Q: The target is the hydrogenase maturation factor HypA from Bacteroidota, and the binder is an antibody Fv, with H: marking heavy-chain residues and L: light-chain ones, each chain numbered sequentially.
Target sequence: MHELSVVTSIVKIVQQEVDKIKGKSVLELYLEIGKLSGVEMSSFYFVWPQCINGNILSNTKLFVEEPEGKARCAECETEFYIEKSFDSCPNCKSPFKEIIAGRELKIKKIIIK
Starting design: VH: QVQLVQSGAEVKKPGSSVKVSCKASGGTLSSSFISWVRQAPGQGLEWMGWILSLLGVTNYAQKFQGRVIITADESSNTAYMELNSLKSEDTAVYYCAKEKSVPDDDDLILDLDPFDIWGQGTMVTVSS VL: DIVLTQTPLSLPVSLGDQASISCRSSQSSSPFGSSNSLHWYLQKPGQSPKLLIYKVSKRASGVPDRFSGSGSGTDFTLKISRVEAEDLGVYFCSQSDLDFPVTFGAGTKLELK

Modelled complex:
């Protein structure tokens, strides 16, 4: 369900970008889907072929990067990798942090012919 | 400049259905999320669902699941919202709204954009 | 569903006053605190809503710079530095994320004393 909405949005944006330059087809598509994005990658890959059938992406090579989660401690500014929302700073044990990487959910590059 | 023009006001009896149209001019509907939002008299805004007709995909708010049908006709550039089994609490103004176009800058974020273009609204009154 | 709580529900002002409207969400749209999907609309009497501020702080086209948005996490604020007669109406905050139904705050009526 969530992954269906994500793929739907990708097809929509790619179609809009192709239309802007009056392109013919999409050769390659590069996505960033961070580990903290909330996207279940097995579900994403299950949904993908269903959603791209018969549209601008039907013959496109897909490349996906999955950036790791990173946070910056709000107290000591230590940067650390994070997997869970309530993980605390490994340096000072503060639960307060800013997520600085891993929430990516975007199109990185589109190769259009 | 995209504009959305909706069908006229309707008076309906409980248990019946209404179908509101939303015609776009100055641009195509097919590659944008089109949402339906209603507002009961003196009340706030309530999202009902969206359609992306490019893919034939709809998403309905749980409250309306089973009663609402959102469709689009690409040949007439028109979206439709049908609400079945009408009740008096369905008395409201019904709006169609188009999401903001993807910016020309480098932010291709996969998120639902806000509604920057709204139809004029269609009053639907349900009374016995 | 994300519940948006606006305060105050009614805000009487004199022309030229500064006005401030708060919107608090019941949760972030993701476990890691994404707040980019928070928007503000103005509905003038007898009119459709109009987009005012999007993605927390970005002004929509044609919106005067006396309007500013700020906030992060679950707490967001709309400010009007000097209220003019054309600013009267009902302000709604809204959240739109692919993971959640679109929701709106109950509205804040900006009205003359």
């Amino acid at each position: 369900m969530h992954e269906l909405s994500v793929v739907t949005s990708i097809v929509k944006i790619v179609q809009q970008e192709v239309d802007k330059i009056k392109g013919k087809s999409v050769l390659e598509l590069y996505l960033e889907i961070g580990k903290l994005s909330g996207v279940e990658m097995s579900s994403f890959y299950f949904v993908w072929p269903q959603c791209i059938n018969g549209n601008i992406l039907s013959n496109t090579k897909l490349f996906v990067e999955e950036p790791e989660g990173k946070a910056r401690c709000a107290e000591c500014e230590t940067e650390f990798y994070i997997e869970k929302s309530f993980d605390s700073c490994p340096n000072c044990k503060s639960p307060f942090k800013e997520i600085i990487a891993g929430r990516e959910l975007k199109i990185k590059k589109i190769i259009i012919k | 400049q995209v504009q959305l023009v909706q069908s006229g006001a309707e008076v309906k009896k409980p248990g019946s259905s209404v179908k509101v149209s939303c015609k776009a001019s100055g641009g195509t509907l097919s590659s944008s999320f089109i949402s339906w939002v209603r507002q009961a008299p003196g009340q706030g805004l309530e999202w009902m669902g969206w359609i992306l007709s490019l893919l034939g995909v709809t998403n309905y708010a749980q409250k309306f699941q089973g009663r609402v049908i959102i469709t689009a006709d690409e040949s007439s550039n028109t979206a439709y919202m049908e609400l079945n089994s009408l009740k008096s609490e369905d008395t409201a103004v019904y709006y169609c709204a188009k999401e903001k176009s993807v910016p020309d800058d480098d932010d291709l974020i996969l998120d639902l954009d806000p509604f920057d273009i709204w139809g004029q609204g269609t009053m639907v009154t349900v009374s016995s | 569903d994300i519940v948006l709580t606006q305060t105050p529900l009614s805000l009487p002002v004199s022309l030229g006053d500064q006005a401030s409207i708060s919107c608090r969400s019941s949760q972030s749209s993701s476990p890691f605190g994404s707040s980019n999907s928070l928007h503000w609309y103005l509905q003038k009497p007898g009119q459709s809503p109009k987009l005012l501020i999007y993605k927390v702080s970005k002004r929509a086209s044609g919106v005067p710079d006396r309007f500013s948005g700020s906030g992060s996490g679950t707490d967001f604020t709309l400010k009007i530095s000097r209220v003019e007669a054309e600013d009267l109406g009902v302000y709604f905050c809204s959240q739109s994320d692919l993971d959640f139904p679109v929701t709106f705050g109950a509205g804040t009526k900006l009205e003359l004393k």
All structures here are computed, and so are the effects on binding, which no experiment has yet tested. The starting design is the first lead. The first mutant carries H:L110->W, in CDR-H3. What does the leucine do before the change?

A: H:L110 packs against target I10, L105, K106 and I107, and its backbone hydrogen-bonds to the backbone of target L105. The change is expected to hurt badly, so the starting design remains the current lead. The model cannot place the tryptophan with confidence. A likely reason is size: the new ring system is much bulkier than the leucine that sat among these residues.

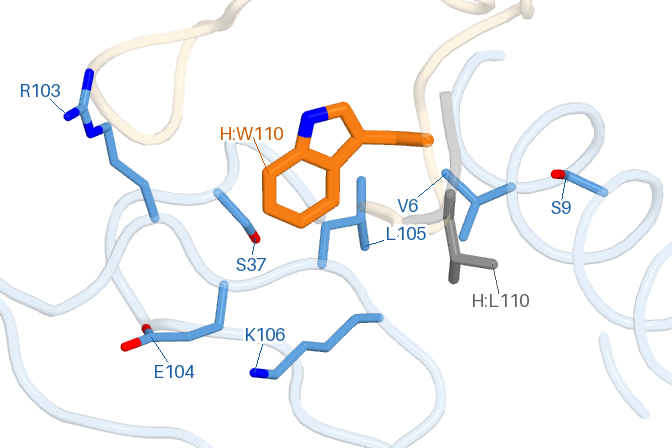
H:L110->W in close-up, with the old side chain gray, the new one orange and the target's residues, including V6, L105 and K106, blue. Each close-up shows one of several predicted models, with close polar atoms joined by dashes; some don't hold up in repeat predictions, and the text doesn't count them.

Q: Next is L:S30->Q, in CDR-L1. The serine has no steady contact with the target. Does a longer polar side chain change anything?

A: Hardly, by the model: the mutant is about as likely to bind as the current lead, which stays in place. The glutamine only grazes target R103, while nearby L:F32 loses its packing on target S85 and I99. A polar side chain with so slight a contact probably adds little.

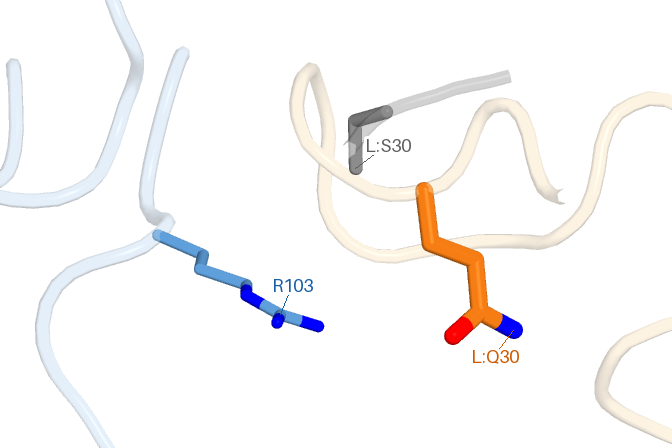
L:S30->Q in close-up, with target R103.

Q: H:D111->T removes a negative charge from CDR-H3. What was the aspartate touching?

A: Only the fringe of target S9. The mutant is predicted to bind about as well as the current lead, and it isn't carried forward. The threonine brushes target S9 and K12, and H:V57 picks up packing on target L4. The aspartate had no close partner for its charge, which may be why losing it costs so little.

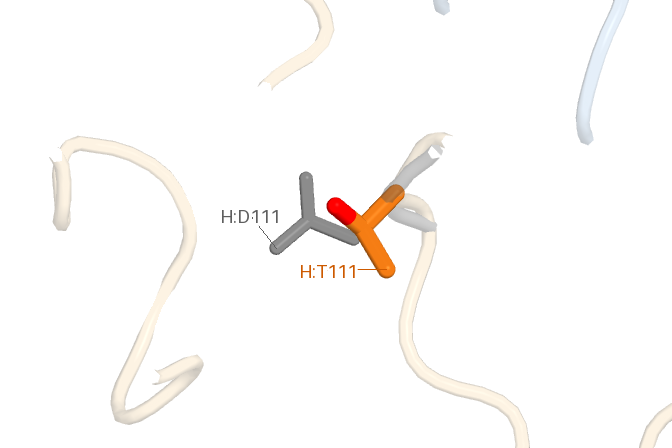
H:D111->T in close-up, with no target residue near enough to be drawn.

Q: In CDR-H2, H:L52 packs on target T8 and K12. What does H:L52->P do?

A: It makes the design much less likely to bind, by the model, and the current lead is unchanged. The proline has no confidently modelled position. Proline is smaller than leucine and stiffens the backbone, so both the greasy contact and the shape of the loop may suffer.

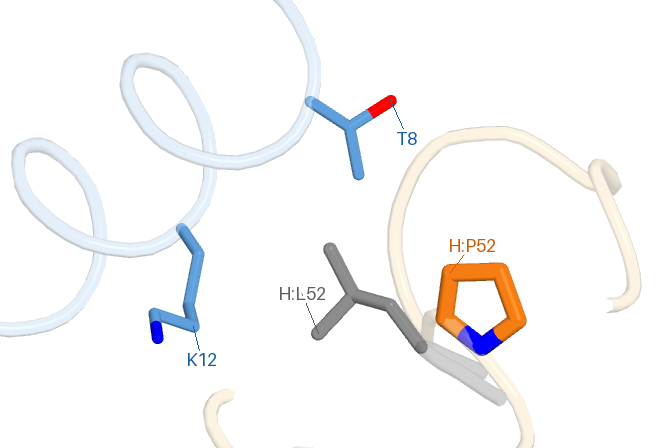
H:L52->P in close-up, with target T8 and K12.

Q: On the light chain, L:L98 in CDR-L3 packs on target S5. The change is L:L98->T.

A: This mutant is expected to bind less well, so the lead stands. The model gives the threonine no dependable placement against the target. Threonine is smaller and more polar than leucine, and probably makes a poorer greasy contact here.

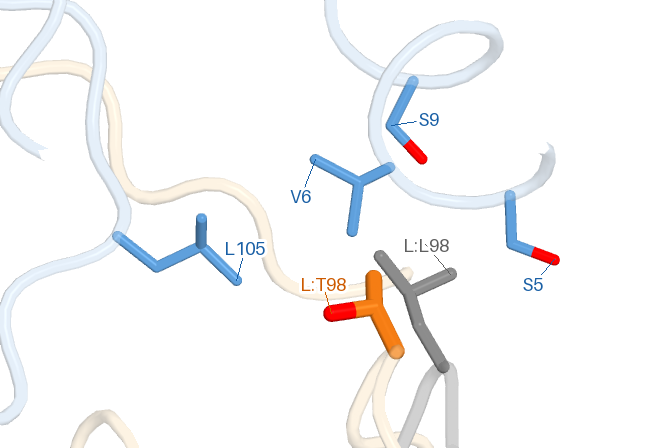
L:L98->T in close-up, with target S5, V6, S9 and L105.

Q: H:S32->Y puts an aromatic ring in CDR-H1, where the serine just reaches target K12 and Q16. How does it fare?

A: The change is expected to help, and the mutant becomes the current lead. H:Y32 now packs on target Q16, although neighboring H:F33 gives up its packing on target T8. The larger side chain probably covers target surface that serine was too small to cover.

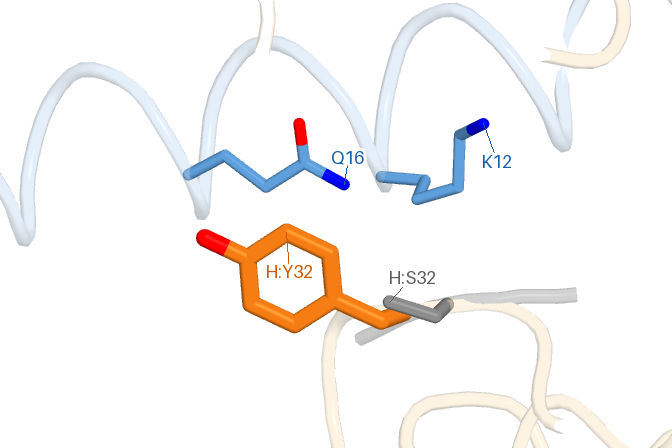
H:S32->Y in close-up, with target K12 and Q16.

Q: With H:Y32 in place, L:F32 in CDR-L1 is modelled packing on target L105. What happens with L:F32->W, one aromatic for another?

A: Little, as far as the model can tell: no clear gain or loss is expected, and the lead keeps its phenylalanine. The tryptophan is drawn packing on target L36, I82, K84, S85, I99 and R103, with a backbone hydrogen bond to R103. That looks richer, yet the starting design showed L:F32 with these same partners, so the difference may lie in the pose more than in the residue.

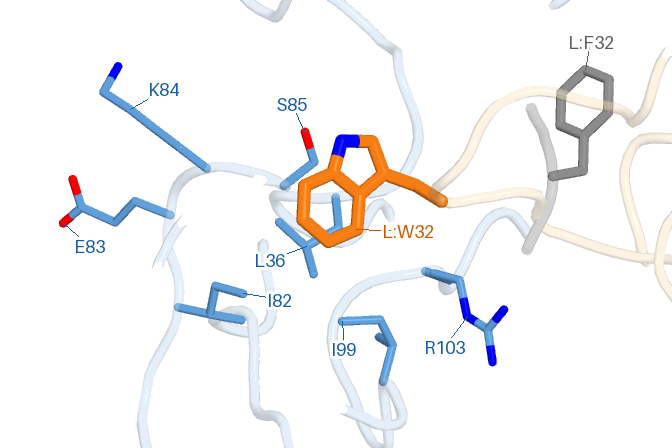
L:F32->W in close-up, with target L36, K84, S85, R103 and their neighbors.

Q: Back to CDR-H3, where H:L110 still packs on target I10, L105, K106 and I107 and keeps its backbone pairing with L105. This time the change is H:L110->V.

A: The mutant is less likely to bind, by the model, and is dropped. The valine packs only on target V6, and the backbone bond to target L105 is gone. Nearby, H:D107 loses its salt bridge with target K106 and H:L108 its packing on I13 and E17, while H:I109 gains contacts with V6, S9 and I10. Valine is shorter than leucine and may fill this site too poorly to hold the loop in place.

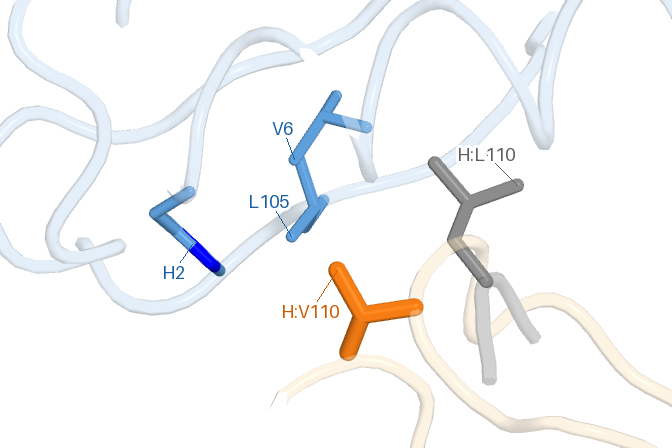
H:L110->V in close-up, with target H2, V6 and L105.

Q: L:L98 now only skims target S5 and S9. How about L:L98->I, which keeps the side chain greasy and the same size?

A: It is expected to hurt badly, and the current lead stays. The contacts don't explain this: the isoleucine packs on target S5, and H:F33 regains its packing on T8. The one unfavorable sign is H:D104 coming close to target E17, a like charge. Leucine and isoleucine differ only in how they branch, so shape may matter here, but that is a guess.

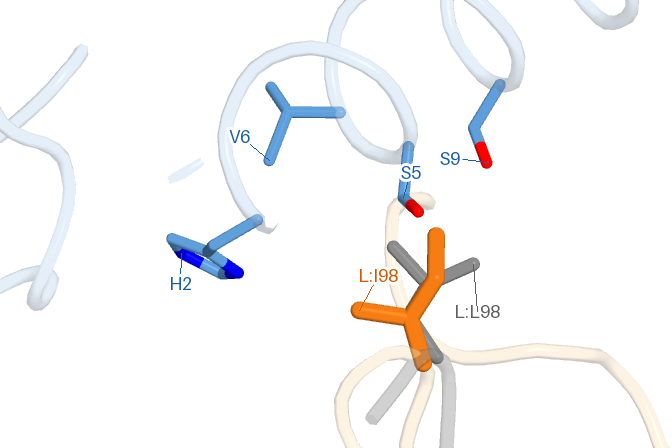
L:L98->I in close-up, with target H2, S5, V6 and S9.

Q: H:L108->G strips a side chain from CDR-H3. The leucine packs on target I13, E17 and I107, and its backbone bonds to that of I107.

A: Without the side chain the design is less likely to bind, by the model, so the leucine stays in the lead. The backbone bond to target I107 survives, but the packing is gone, as is the salt bridge between H:D107 and target K106. Losing the greasy contact is the likely cost.

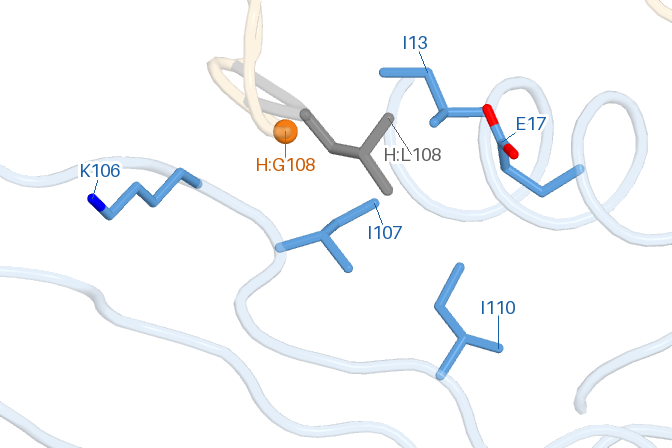
H:L108->G in close-up, with target I13, E17, K106, I107 and I110.

Q: Now three changes at once: H:L108->I + L:P31->I + L:G33->T. H:L108 has the contacts just described, L:P31 touches target S37 lightly, and L:G33 does the same with R103.

A: The combination is expected to hurt, and none of it is kept. H:I108 still packs on target I13 and I107 and keeps the backbone bond, but no longer packs on E17. L:I31 and L:T33 make only glancing contacts, L:I31 with target R103 and L:T33 with S37, R103 and L105. The three weren't tested apart, so the loss can't be pinned on any one of them.

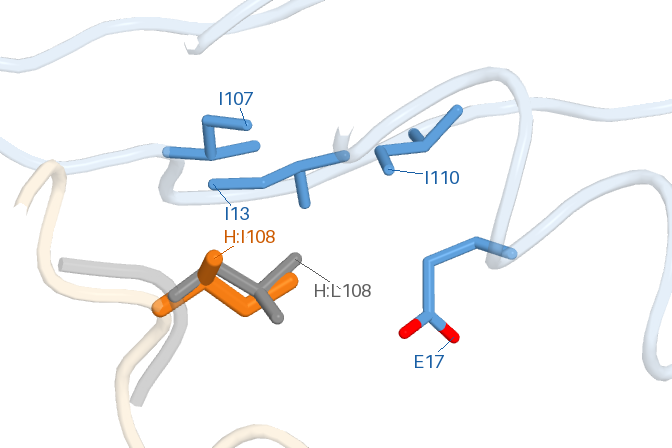
The H:L108->I part of the triple mutant in close-up, with target I13, E17, I107 and I110.

Q: H:L55, in CDR-H2, packs on target T8 and V11. The change is H:L55->V.

A: The mutant is predicted to bind less well, and the lead is unchanged. The contacts give no clear reason. The valine still packs on target T8 and V11 and adds C51, and H:F33 and H:L52 gain packing too; the one listed loss is H:S31 against target Q15. The smaller side chain may simply fill the site less well.

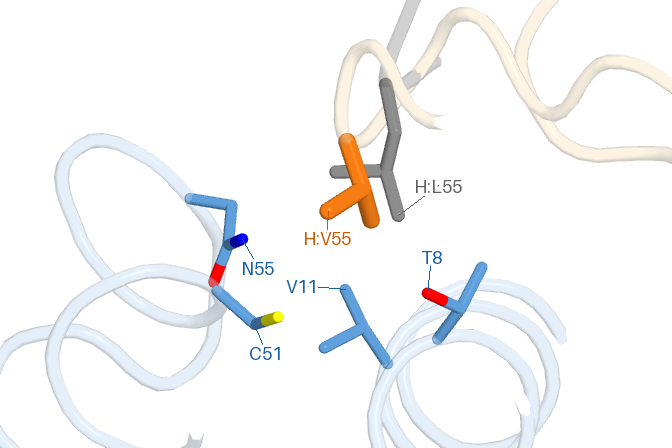
H:L55->V in close-up, with target T8, V11, C51 and N55.

Q: H:L110 comes up again, with the same partners as before. The change is H:L110->I.

A: This one is expected to help, and it becomes the current lead. The isoleucine keeps the packing on target I10, L105, K106 and I107 and the backbone bond to L105, and adds packing on V6. H:F33 and H:W50 also gain packing on the target's helix. Isoleucine matches leucine in size, so it probably fills the site without the bulk of tryptophan or the shortfall of valine.

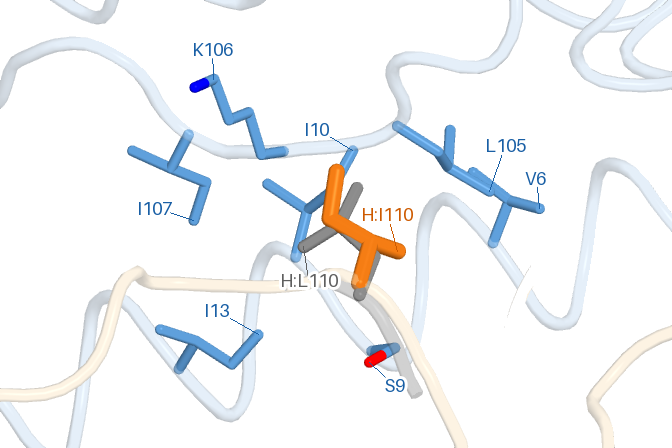
H:L110->I in close-up, with target V6, I10, L105, K106 and I107 among those drawn.

Q: Try L:S30->Q again, now beside H:Y32 and H:I110. The serine grazes target L36.

A: No real difference is expected, and the lead keeps its serine. The glutamine grazes target R103 instead, while L:F32 loses its packing on I82 and its backbone bond to R103. The position still seems to sit at the margin of the interface.

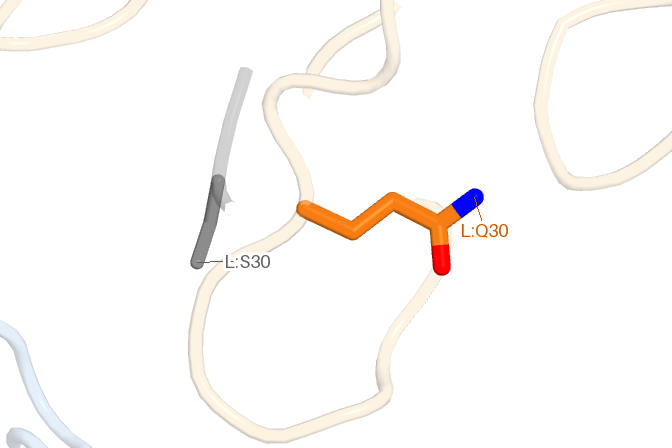
L:S30->Q in close-up on the newer lead, with no target residue near enough to be drawn.

Q: And H:L108->G on this lead, where the leucine again packs on target I13, E17 and I107?

A: It makes binding less likely, by the model, and is set aside. The backbone bond to target I107 again outlasts the side chain. H:V102 gains contacts with target I13 and Q16, and H:D113 forms a salt bridge with K12, but H:I109 loses its packing on K106 and H:I110 its packing on V6. The new contacts apparently don't make up for the missing greasy side chain.

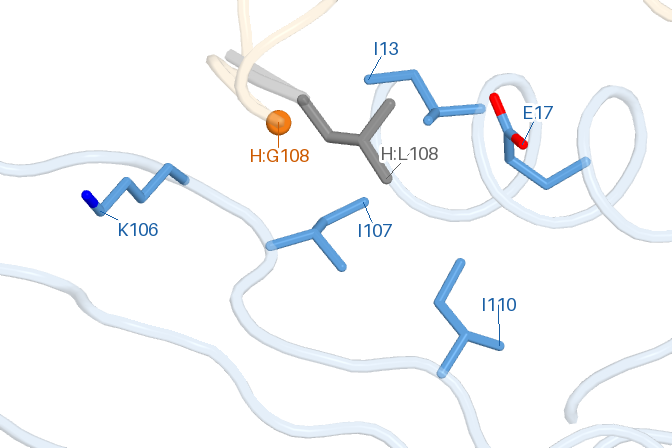
H:L108->G in close-up on the newer lead, with target I13, E17, K106, I107 and I110.

Q: L:S34->G trims CDR-L1, where the serine only grazes target R103.

A: The mutant is expected to bind about as well as the lead, which stays as it was. The glycine grazes target R103 just as the serine did. L:F32 gains packing on E83, and H:W50 loses its packing on T8. So small a side chain, so lightly in touch, probably had little to lose.

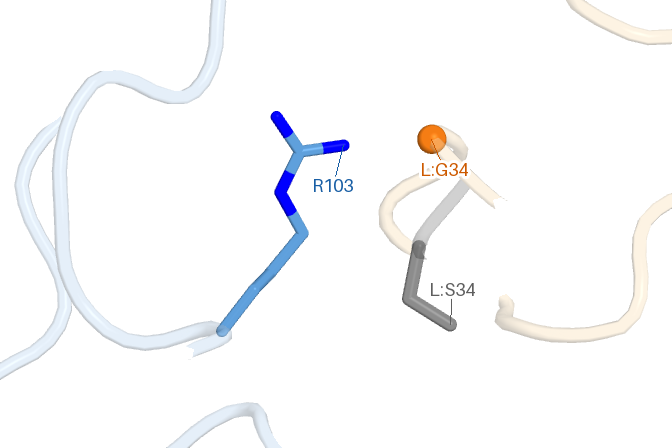
L:S34->G in close-up, with target R103.

Q: Another set of three: H:L29->I + H:V102->R + L:S30->Q. H:L29 has no steady contact, H:V102 brushes target K20, and L:S30 grazes L36.

A: Together they are expected to help, and the mutant becomes the current lead. H:R102 packs on target I13, and its backbone hydrogen-bonds to K20. H:D113 gains a salt bridge with target K12, while H:F33, H:W50 and H:L52 each lose some packing on the helix. H:I29 and L:Q30 make no steady contact. Arginine's long side chain may account for the new packing, but the gain can't be credited to it, because H:L29->I and H:V102->R were never separated. L:S30->Q alone made little difference on this same background.

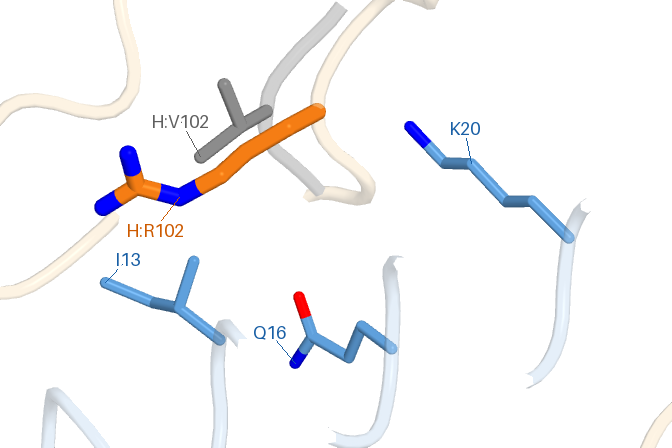
The H:V102->R part of the triple mutant in close-up, with target I13, Q16 and K20.

Q: Which design is best overall?

A: That last mutant, which the model rates far more likely to bind than the starting design. It carries H:S32->Y, H:L110->I, H:L29->I, H:V102->R and L:S30->Q.
Final design: VH: QVQLVQSGAEVKKPGSSVKVSCKASGGTISSYFISWVRQAPGQGLEWMGWILSLLGVTNYAQKFQGRVIITADESSNTAYMELNSLKSEDTAVYYCAKEKSRPDDDDLIIDLDPFDIWGQGTMVTVSS VL: DIVLTQTPLSLPVSLGDQASISCRSSQSSQPFGSSNSLHWYLQKPGQSPKLLIYKVSKRASGVPDRFSGSGSGTDFTLKISRVEAEDLGVYFCSQSDLDFPVTFGAGTKLELK

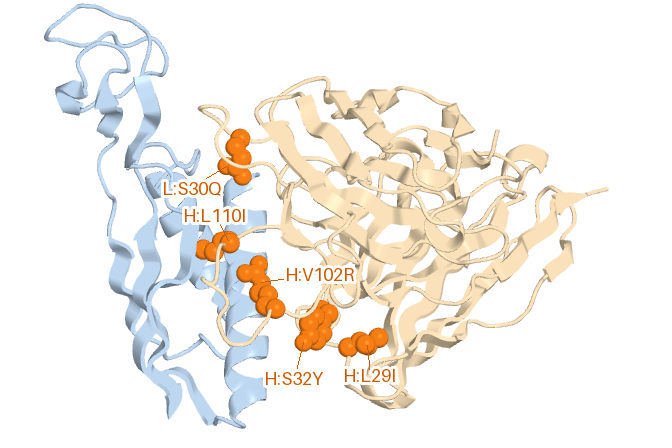
The whole final complex, with the target pale blue, the binder pale orange and the side chains that differ from the start as orange spheres.

Q: What does this target want from a binder?

A: The predictions favor greasy side chains of the right size, set along one target helix and the neighboring strand. At H:110, beside target V6, I10 and L105 to I107, isoleucine does best, leucine is next, and valine and tryptophan are both worse. H:108 needs a real side chain against target I107, since glycine fails twice; isoleucine there is unsettled, having been tried only in company. In CDR-H2, leucine is favored at H:52 and H:55, facing target T8, K12 and V11; avoid proline at the first and valine at the second. Keep leucine at L:98 too, as both threonine and isoleucine are predicted to hurt.

At H:32, a large aromatic that can cover target Q16 looks better than serine. At L:32, either phenylalanine or tryptophan seems to serve.

The target's lysines invite acidic partners: in the final model, H:E99 and H:D113 pair with K12, and H:D104 with K20. No change tested those acids, so keeping them is a sensible default, not a demonstrated need. Arginine at H:102 is promising but unproven on its own. Changes at L:30, L:34 and H:111, which barely meet the target, are expected to matter little.